The target is a flowering-plant protein containing a Xaa-Pro dipeptidyl-peptidase-like domain, and the sequence here may cover only that domain.

Target sequence: MPNCTVESCTVETSDGVKLSTRLFKPREEEDIKEGSPVVVLVHPYSVLGGCQGLLRGIAAGLADRGYKALTFDMRGVGRSTGRASLTGFAEIMDVISVCKWVCENLSADRILLVGSSAGAPIAGSAVDQIEQVVGYVSLGYPFGMLASILFGRHHKAVLESSKPKLFVMGTQDGFTSVKQLKNKLSSVAGRVETHLIEGASHFQMEGPAYDAQMVNLILEFIASL

The binder is a helical miniprotein of 63 residues, starting from: GVEEIAAKIKEIIEKFRRILEDNADNPDDPDIVQERISYKDMLRMLSRANIPEVRELAAKYLQ

Predicted starting complex, target first:
Amino acid sequence: MPNCTVESCTVETSDGVKLSTRLFKPREEEDIKEGSPVVVLVHPYSVLGGCQGLLRGIAAGLADRGYKALTFDMRGVGRSTGRASLTGFAEIMDVISVCKWVCENLSADRILLVGSSAGAPIAGSAVDQIEQVVGYVSLGYPFGMLASILFGRHHKAVLESSKPKLFVMGTQDGFTSVKQLKNKLSSVAGRVETHLIEGASHFQMEGPAYDAQMVNLILEFIASL
Amino acid sequence: GVEEIAAKIKEIIEKFRRILEDNADNPDDPDIVQERISYKDMLRMLSRANIPEVRELAAKYLQ
């Protein structure tokens, strides 16, 4: 039934944090799409219980479609060592370290970064720090005032990057309104795409019912790179 | 620090409550609908936080 395998591994950051990581890939090597990016998925805010398990359905769905996808627990989450930060700046190192591991251990020359909720600004801060990152996807990027108290200092990095970006958002998201999203993206240089999911709330998008739709949107974006 | 961030969160909660209270007779206005969605999402997030000060703050507003 499953057309993918999951391998567990540990990625060590330069500051000694050990990150519990899972590699999802097609069961047969020949099913991996030639030239495909490795997709690195960054989970929602760990303070709110976010962990790599929330992204399992998306990762498995990508692997079923011929891609390698990674999830990992950021510092202080699950079986990862270290301590979670309040604002997500320490976690930028986690994203960078996973991306370097991917380049070194999977011989990858192209990476797509995908961030969910608060994982989106954290991933966004890493986008331009890794040459192999060819694109960025956010799933429910939190631009609103409350979230920006914690994560607002991340927004500049992703909005100023020239790399292709996709923002997926539900129209009933309480952390970012459609108006806020349009305003934030109206002044961004470079290629930016948006996809609005009518009627979806922030937490519904994090749930398994939307995983297949997220996979399809990610694959459409990859095809456009 | 945590205390400074909790104080800012409290200010934002009070701002949402004021807006919703001042517009209680206009519940179907699209801007008020959005504010209610944001308030609900905010409280759900805060009530699940791993930081006790933030959870305690949310609990005060859920009563």

The target site combines helical residues (M145, L146, I149, L150, H202 and F203) with loops around V47, L86 and the stretch from T171 to S177. The structures and binding effects that follow all come from computation, and none has been measured. Each variant is made from the incumbent, the best design so far, and compared with it. The first incumbent is the starting design, which cannot be reliably placed on the target.

## Variant 1: I5->V + D41->E

I5->V + D41->E comes out behind in the prediction. One mutation trims a hydrophobic side chain in binder helix 1, and the other lengthens an acidic one in helix 2. Neither this variant nor the start has a dependable binding mode, so contacts cannot explain the difference.

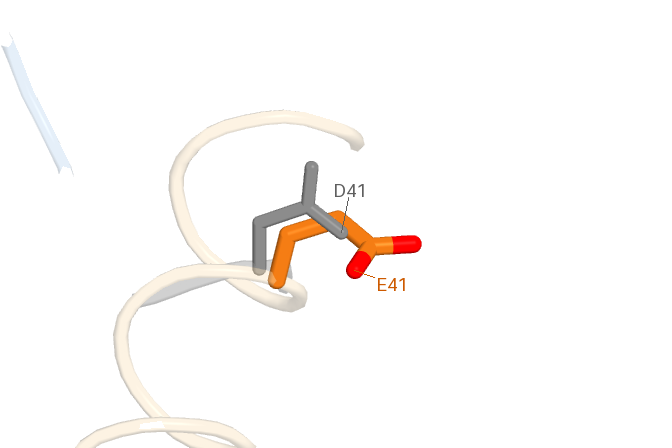
D41->E is shown with the old binder laid onto the new pose, the old side chain gray and the new orange; target residues, blue in close-ups, are too distant to appear. Dashes in these pictures mark polar contacts in a single prediction; the text follows the consensus of the predictions, so the two can differ.

## Variant 2: I5->E

With I5->E, the design falls behind the start. Burying a charge where a hydrophobic group once sat can be costly, but without a trustworthy placement that is only a possibility.

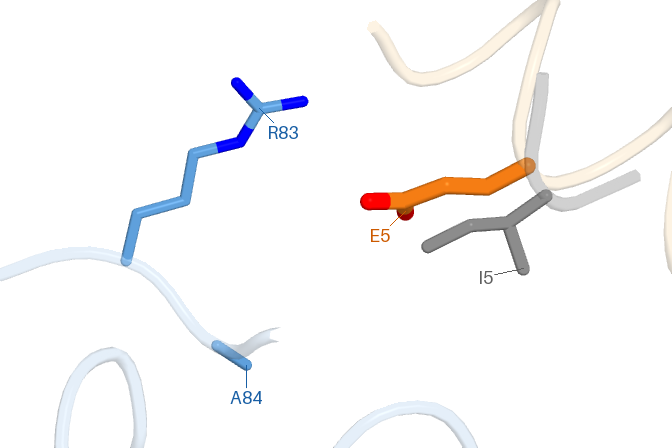
I5->E appears with target R83 and A84, the old binder overlaid on the new pose.

## Variant 3: D41->N

The prediction puts D41->N behind the incumbent. Asparagine keeps roughly the shape of this helix 2 aspartate while removing its charge. The docking stays uncertain, leaving no particular interaction to blame.

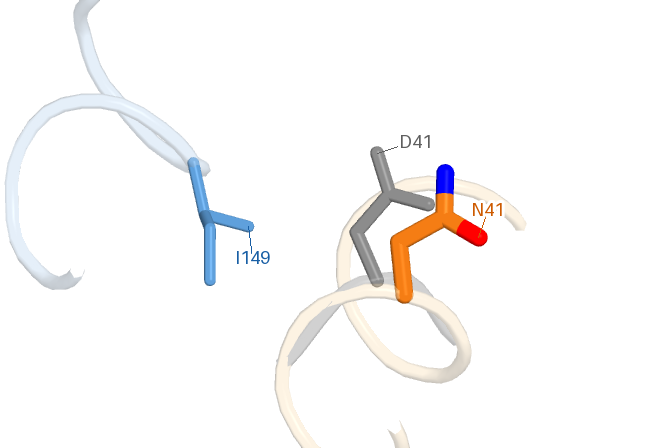
D41->N appears with target I149, the old binder overlaid on the new pose.

## Variant 4: I5->Y + I9->M

I5->Y + I9->M comes out behind. Two isoleucines a turn apart on helix 1 become a bulky aromatic and a flexible hydrophobic residue. Reshaping that face yields no settled complex, and the two effects cannot be separated.

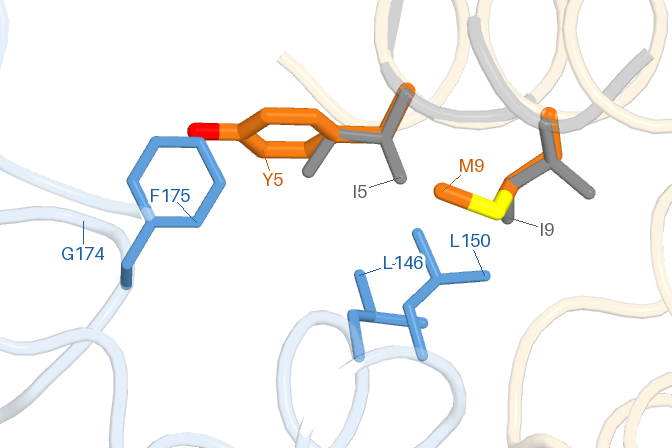
I5->Y + I9->M is drawn with target L146, L150, G174 and F175, the old binder superposed on the new pose.

## Variant 5: N50->E

N50->E also lands behind in the prediction. A neutral amide in a binder loop gives way to a longer, charged side chain, but the binder's position remains too doubtful to suggest a cause.

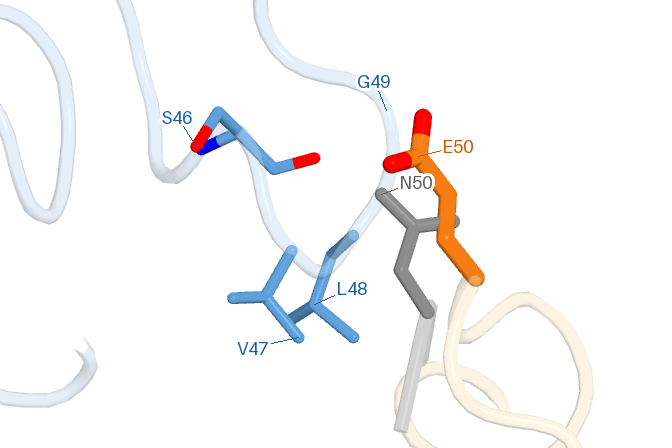
N50->E is shown with target S46, V47, L48 and G49.

## Variant 6: K15->F + Q34->R

The pair K15->F + Q34->R leaves the design behind the start. Helix 1 trades a positive charge for an aromatic ring, while helix 2 gains a positive charge. There is again no reliable interface to interpret, and the start remains the incumbent.

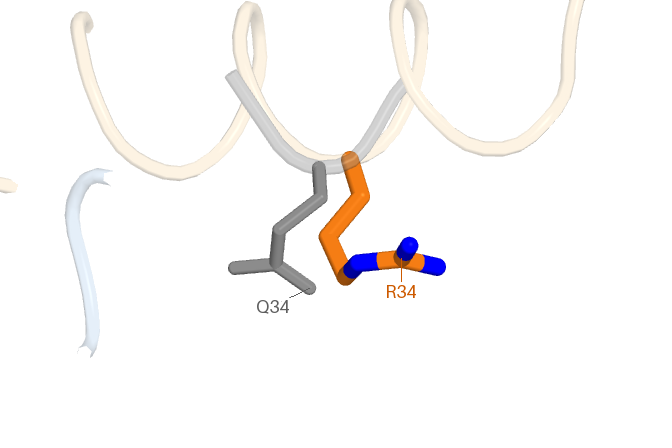
Q34->R is shown with the old binder superposed on the new pose and no target residue near enough to draw.

## Variant 7: M42->A

M42->A comes out far ahead in the prediction. The binder now takes a well-defined position, with A42 on helix 2 just grazing target L146 and F175. Since alanine offers so little contact itself, the likely gain is room: methionine may have kept the surrounding residues from seating against the target. This variant becomes the incumbent.

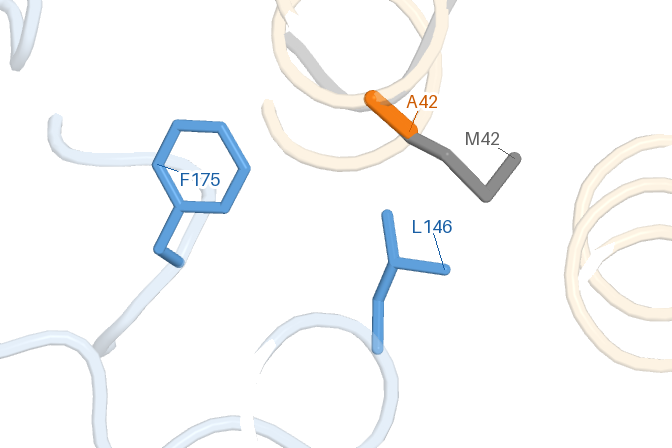
M42->A is shown with target L146 and F175.

## Variant 8: A42->V

A42->V drops the design far behind. Where alanine lightly met target L146 and F175, valine leaves no dependable binding mode at all. Valine branches right beside the backbone and is less comfortable in a helix, and either property could matter at such a close approach. A42 stays.

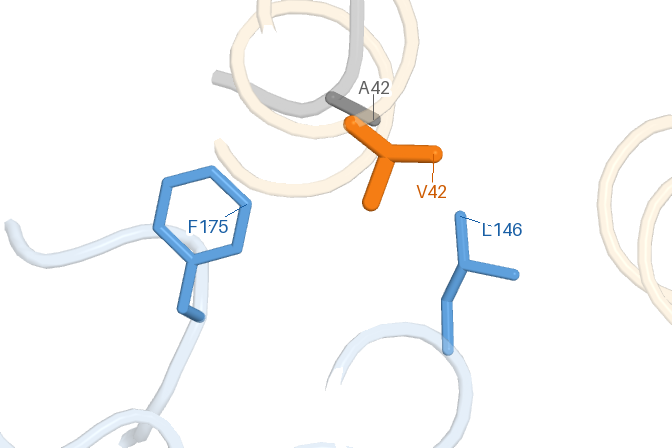
A42->V is shown with target L146 and F175.

## Variant 9: I37->N + N50->M

In the prediction, I37->N + N50->M comes out behind. Binder position 37, on helix 2, still rests against target Q172. In the loop, M50 keeps the main-chain hydrogen bond and packing with target V47 and also touches target G49, but loses asparagine's hydrogen bond to the backbone of target S46. Farther away, binder I5 loses contact with target I149. These losses may explain the result, though neither mutation can be singled out.

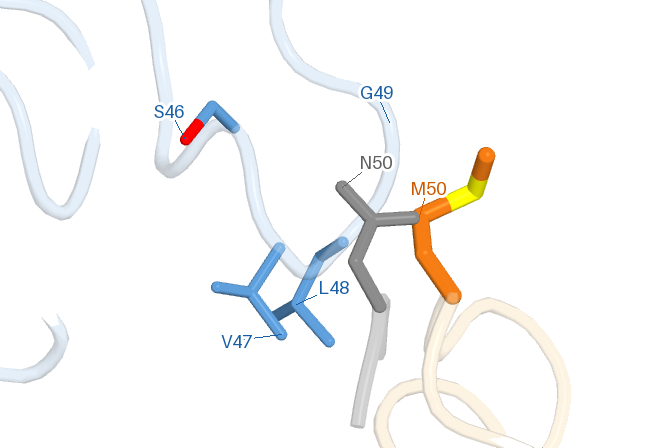
N50->M is drawn with target S46, V47, L48 and G49.

## Variant 10: F16->Y + R44->Y

F16->Y + R44->Y moves ahead in the prediction. On helix 1, F16 had no consistent contact with the target, whereas Y16 brushes target L146. On helix 2, Y44 lies against target F203 as arginine did. An aromatic ring may suit that phenylalanine better than a flexible, charged chain, but the gain belongs to the pair. Both tyrosines join A42 in the incumbent.

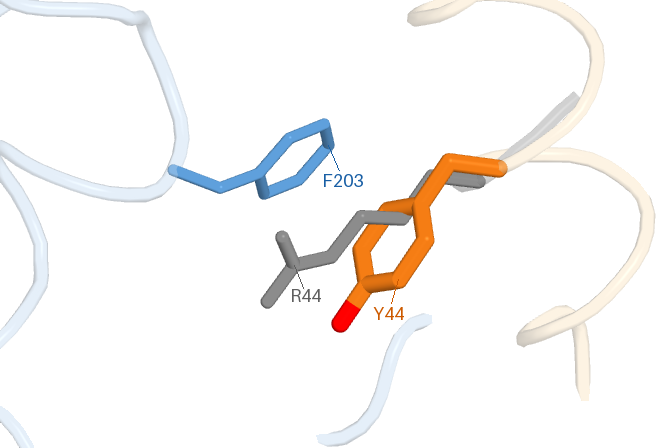
R44->Y is shown with target F203.

## Variant 11: K8->V

K8->V comes out far behind. Both side chains touch target I149 from helix 1, so the contacts do not explain the size of the drop. Lysine's long carbon stem may cover the isoleucine better, or valine may weaken the helix. A more hydrophobic residue is not automatically a better partner for a hydrophobic surface.

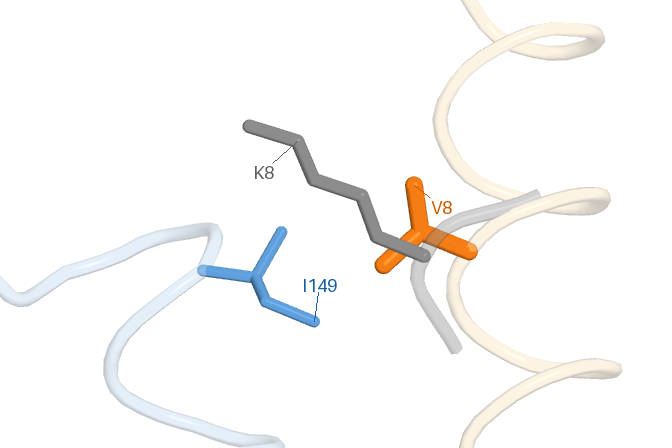
K8->V is shown with target I149.

## Variant 12: I9->Y + Q34->N

The prediction places I9->Y + Q34->N behind the incumbent. Y9 reaches target I149 as well as L146, which I9 already touched, and binder A42 and L46 gain packing against target L146. On helix 2, however, the shorter N34 loses glutamine's hydrogen bond to the backbone of target D173 and its contact with target S177. Binder D41 also parts from target F203, and binder N50 loses its hydrogen bonds to target S46 and V47. The pattern suggests a shift toward the hydrophobic patch at the expense of the loops.

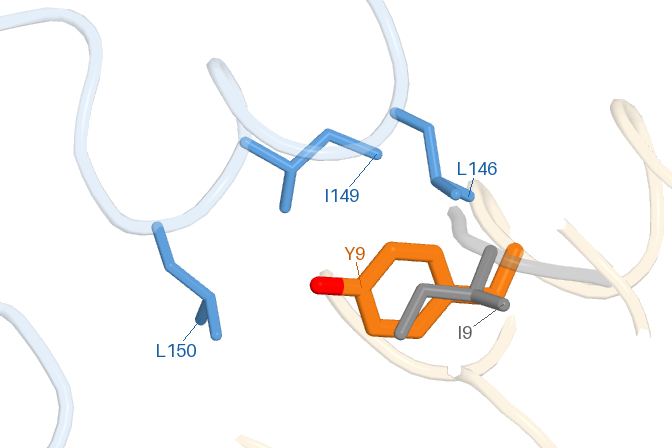
I9->Y is drawn with target L146, I149 and L150.

## Variant 13: D41->Y

With D41->Y, the design comes out far behind. Although close to the like charge of target D173, binder D41 forms a hydrogen bond with the backbone of target G174 and nestles against G174, F175 and F203. With tyrosine, the binder can no longer be placed reliably, probably because the ring is too large for this spot and cannot reproduce that bond.

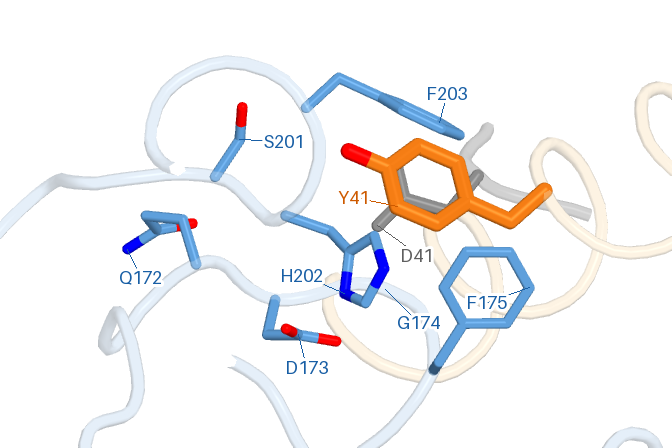
D41->Y is shown among target residues including D173, G174, F175 and F203.

## Variant 14: S38->E

S38->E trails the incumbent in the prediction. Both residues touch target G174 from helix 2, but only serine hydrogen-bonds to its backbone. A short hydroxyl side chain seems better matched to this nearby main chain than a long, charged one.

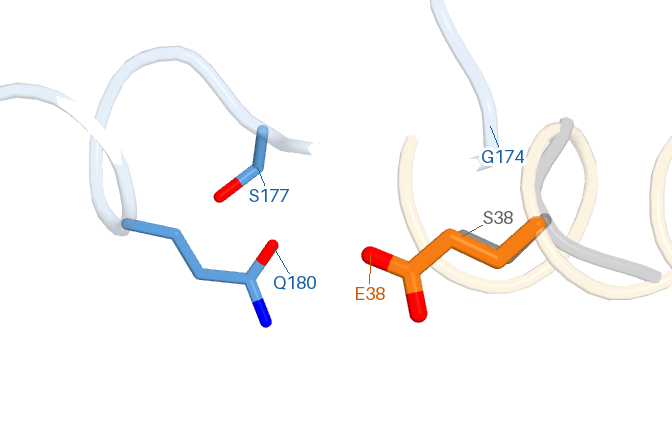
S38->E is shown with target G174, S177 and Q180.

## Variant 15: Q34->A + I37->T

Q34->A + I37->T falls far behind. In the incumbent, Q34 bonds to the backbone of target D173 and touches S177, while I37 leans on target Q172. Shortening both leaves the binding mode unresolved, which suggests that this end of helix 2 helps fix the binder's orientation. The share of each mutation is unknown.

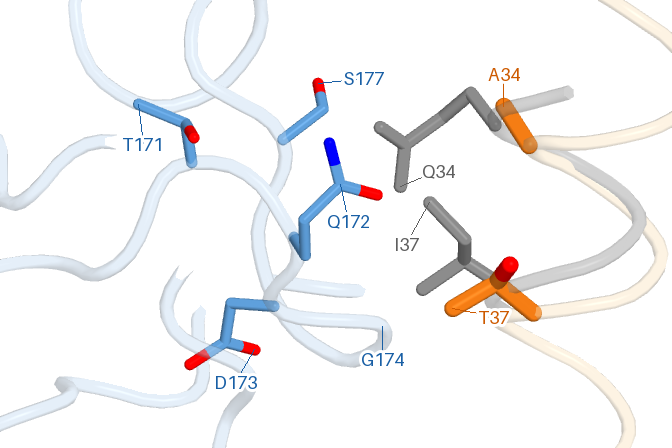
Q34->A + I37->T is drawn with target T171, Q172, D173, G174 and S177.

## Variant 16: E35->T + V54->F

E35->T + V54->F comes out far ahead in the prediction. Position 35, on helix 2, has no persistent target contact before or after. On helix 3, V54 had none either, but F54 reaches target L86. Added hydrophobic contact is a plausible explanation, although T35 could contribute through the binder's own structure or charge. Both mutations pass into the incumbent.

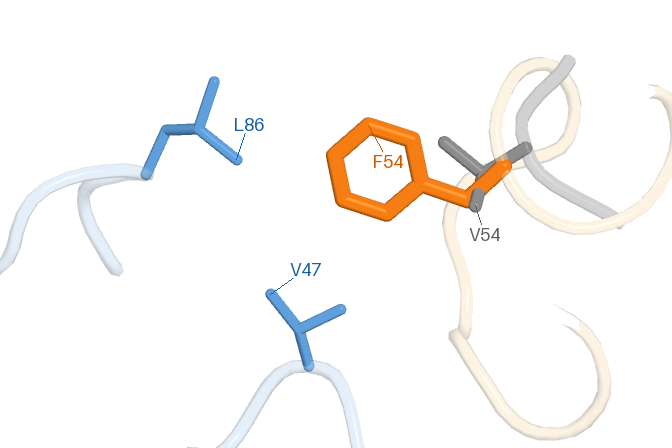
V54->F is shown with target V47 and L86.

## Variant 17: I12->L + A42->L

Together, I12->L + A42->L put the design far behind. On helix 1, I12 spans target M145, L146 and I149, whereas L12 misses I149, and binder I5 loses that partner too. L42 presses against target L146, where alanine only skimmed L146 and F175. Extra bulk at position 42 may lift helix 1 away, in keeping with the methionine and valine results, but the changed branching at position 12 could also matter.

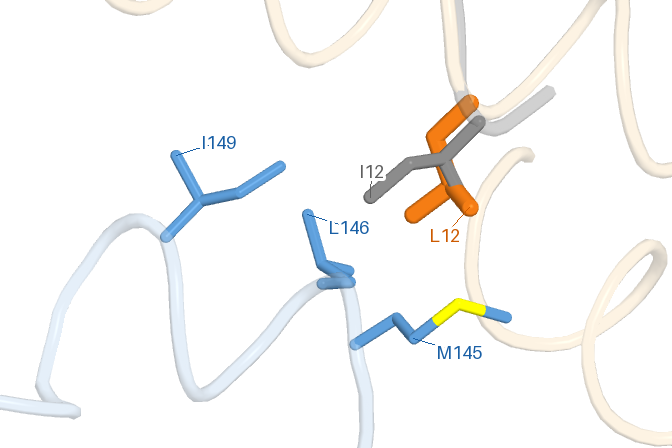
I12->L is shown with target M145, L146 and I149.

## Variant 18: D41->E + I51->F

D41->E + I51->F comes out far behind in the prediction. E41 retains aspartate's contacts, remains near the negative charge of target D173, and adds packing and a hydrogen bond to the backbone at target H202. In the binder loop, F51 keeps isoleucine's contact with target V47 and adds target L86. These gains do not explain the outcome. Crowding is possible, and additional contacts evidently need not improve predicted binding.

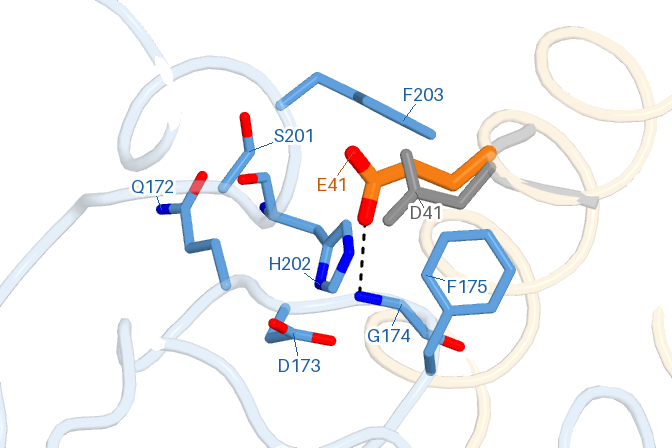
D41->E is shown among target residues including D173, G174, F175, H202 and F203.

## The resulting design

The best design overall is variant 16, which carries F16->Y + E35->T + M42->A + R44->Y + V54->F. It comes out far ahead of the start and has a well-defined predicted interface.

Its sequence is: GVEEIAAKIKEIIEKYRRILEDNADNPDDPDIVQTRISYKDALYMLSRANIPEFRELAAKYLQ

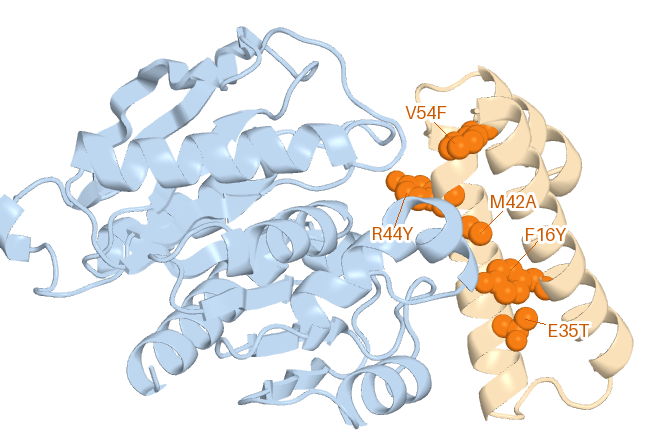
The whole complex shows the target in pale blue and the binder in pale orange, with side chains that differ from the start as orange spheres.

## What the predictions favor

The predictions favor a binder that covers the target's hydrophobic patch while hydrogen-bonding to the backbone of the adjoining loops. On helix 1, the aliphatic I5, I9 and I12, together with the long K8, cover target M145, L146, I149 and L150. On helix 2, the polar Q34, S38 and D41 bond to the backbone of target D173 and G174. Length appears to matter here, with glutamine's reach preferred at 34 and short side chains at 38 and 41.

The same helix does best with a small alanine at 42, surrounded by larger packing residues: I37 against target Q172, an aromatic Y44 against target F203, and M45 against target L48, L146 and F175. Beyond it, binder N50 and I51 hold target V47, and an aromatic F54 meets target L86. The support for both aromatics comes from paired mutations.

The predictions argue against bulk at binder positions 41 and 42, valine at 8, glutamate at 38, and shortening 34 and 37 together. They also discourage adding packing in one place when it costs hydrogen bonds to the target's backbone elsewhere.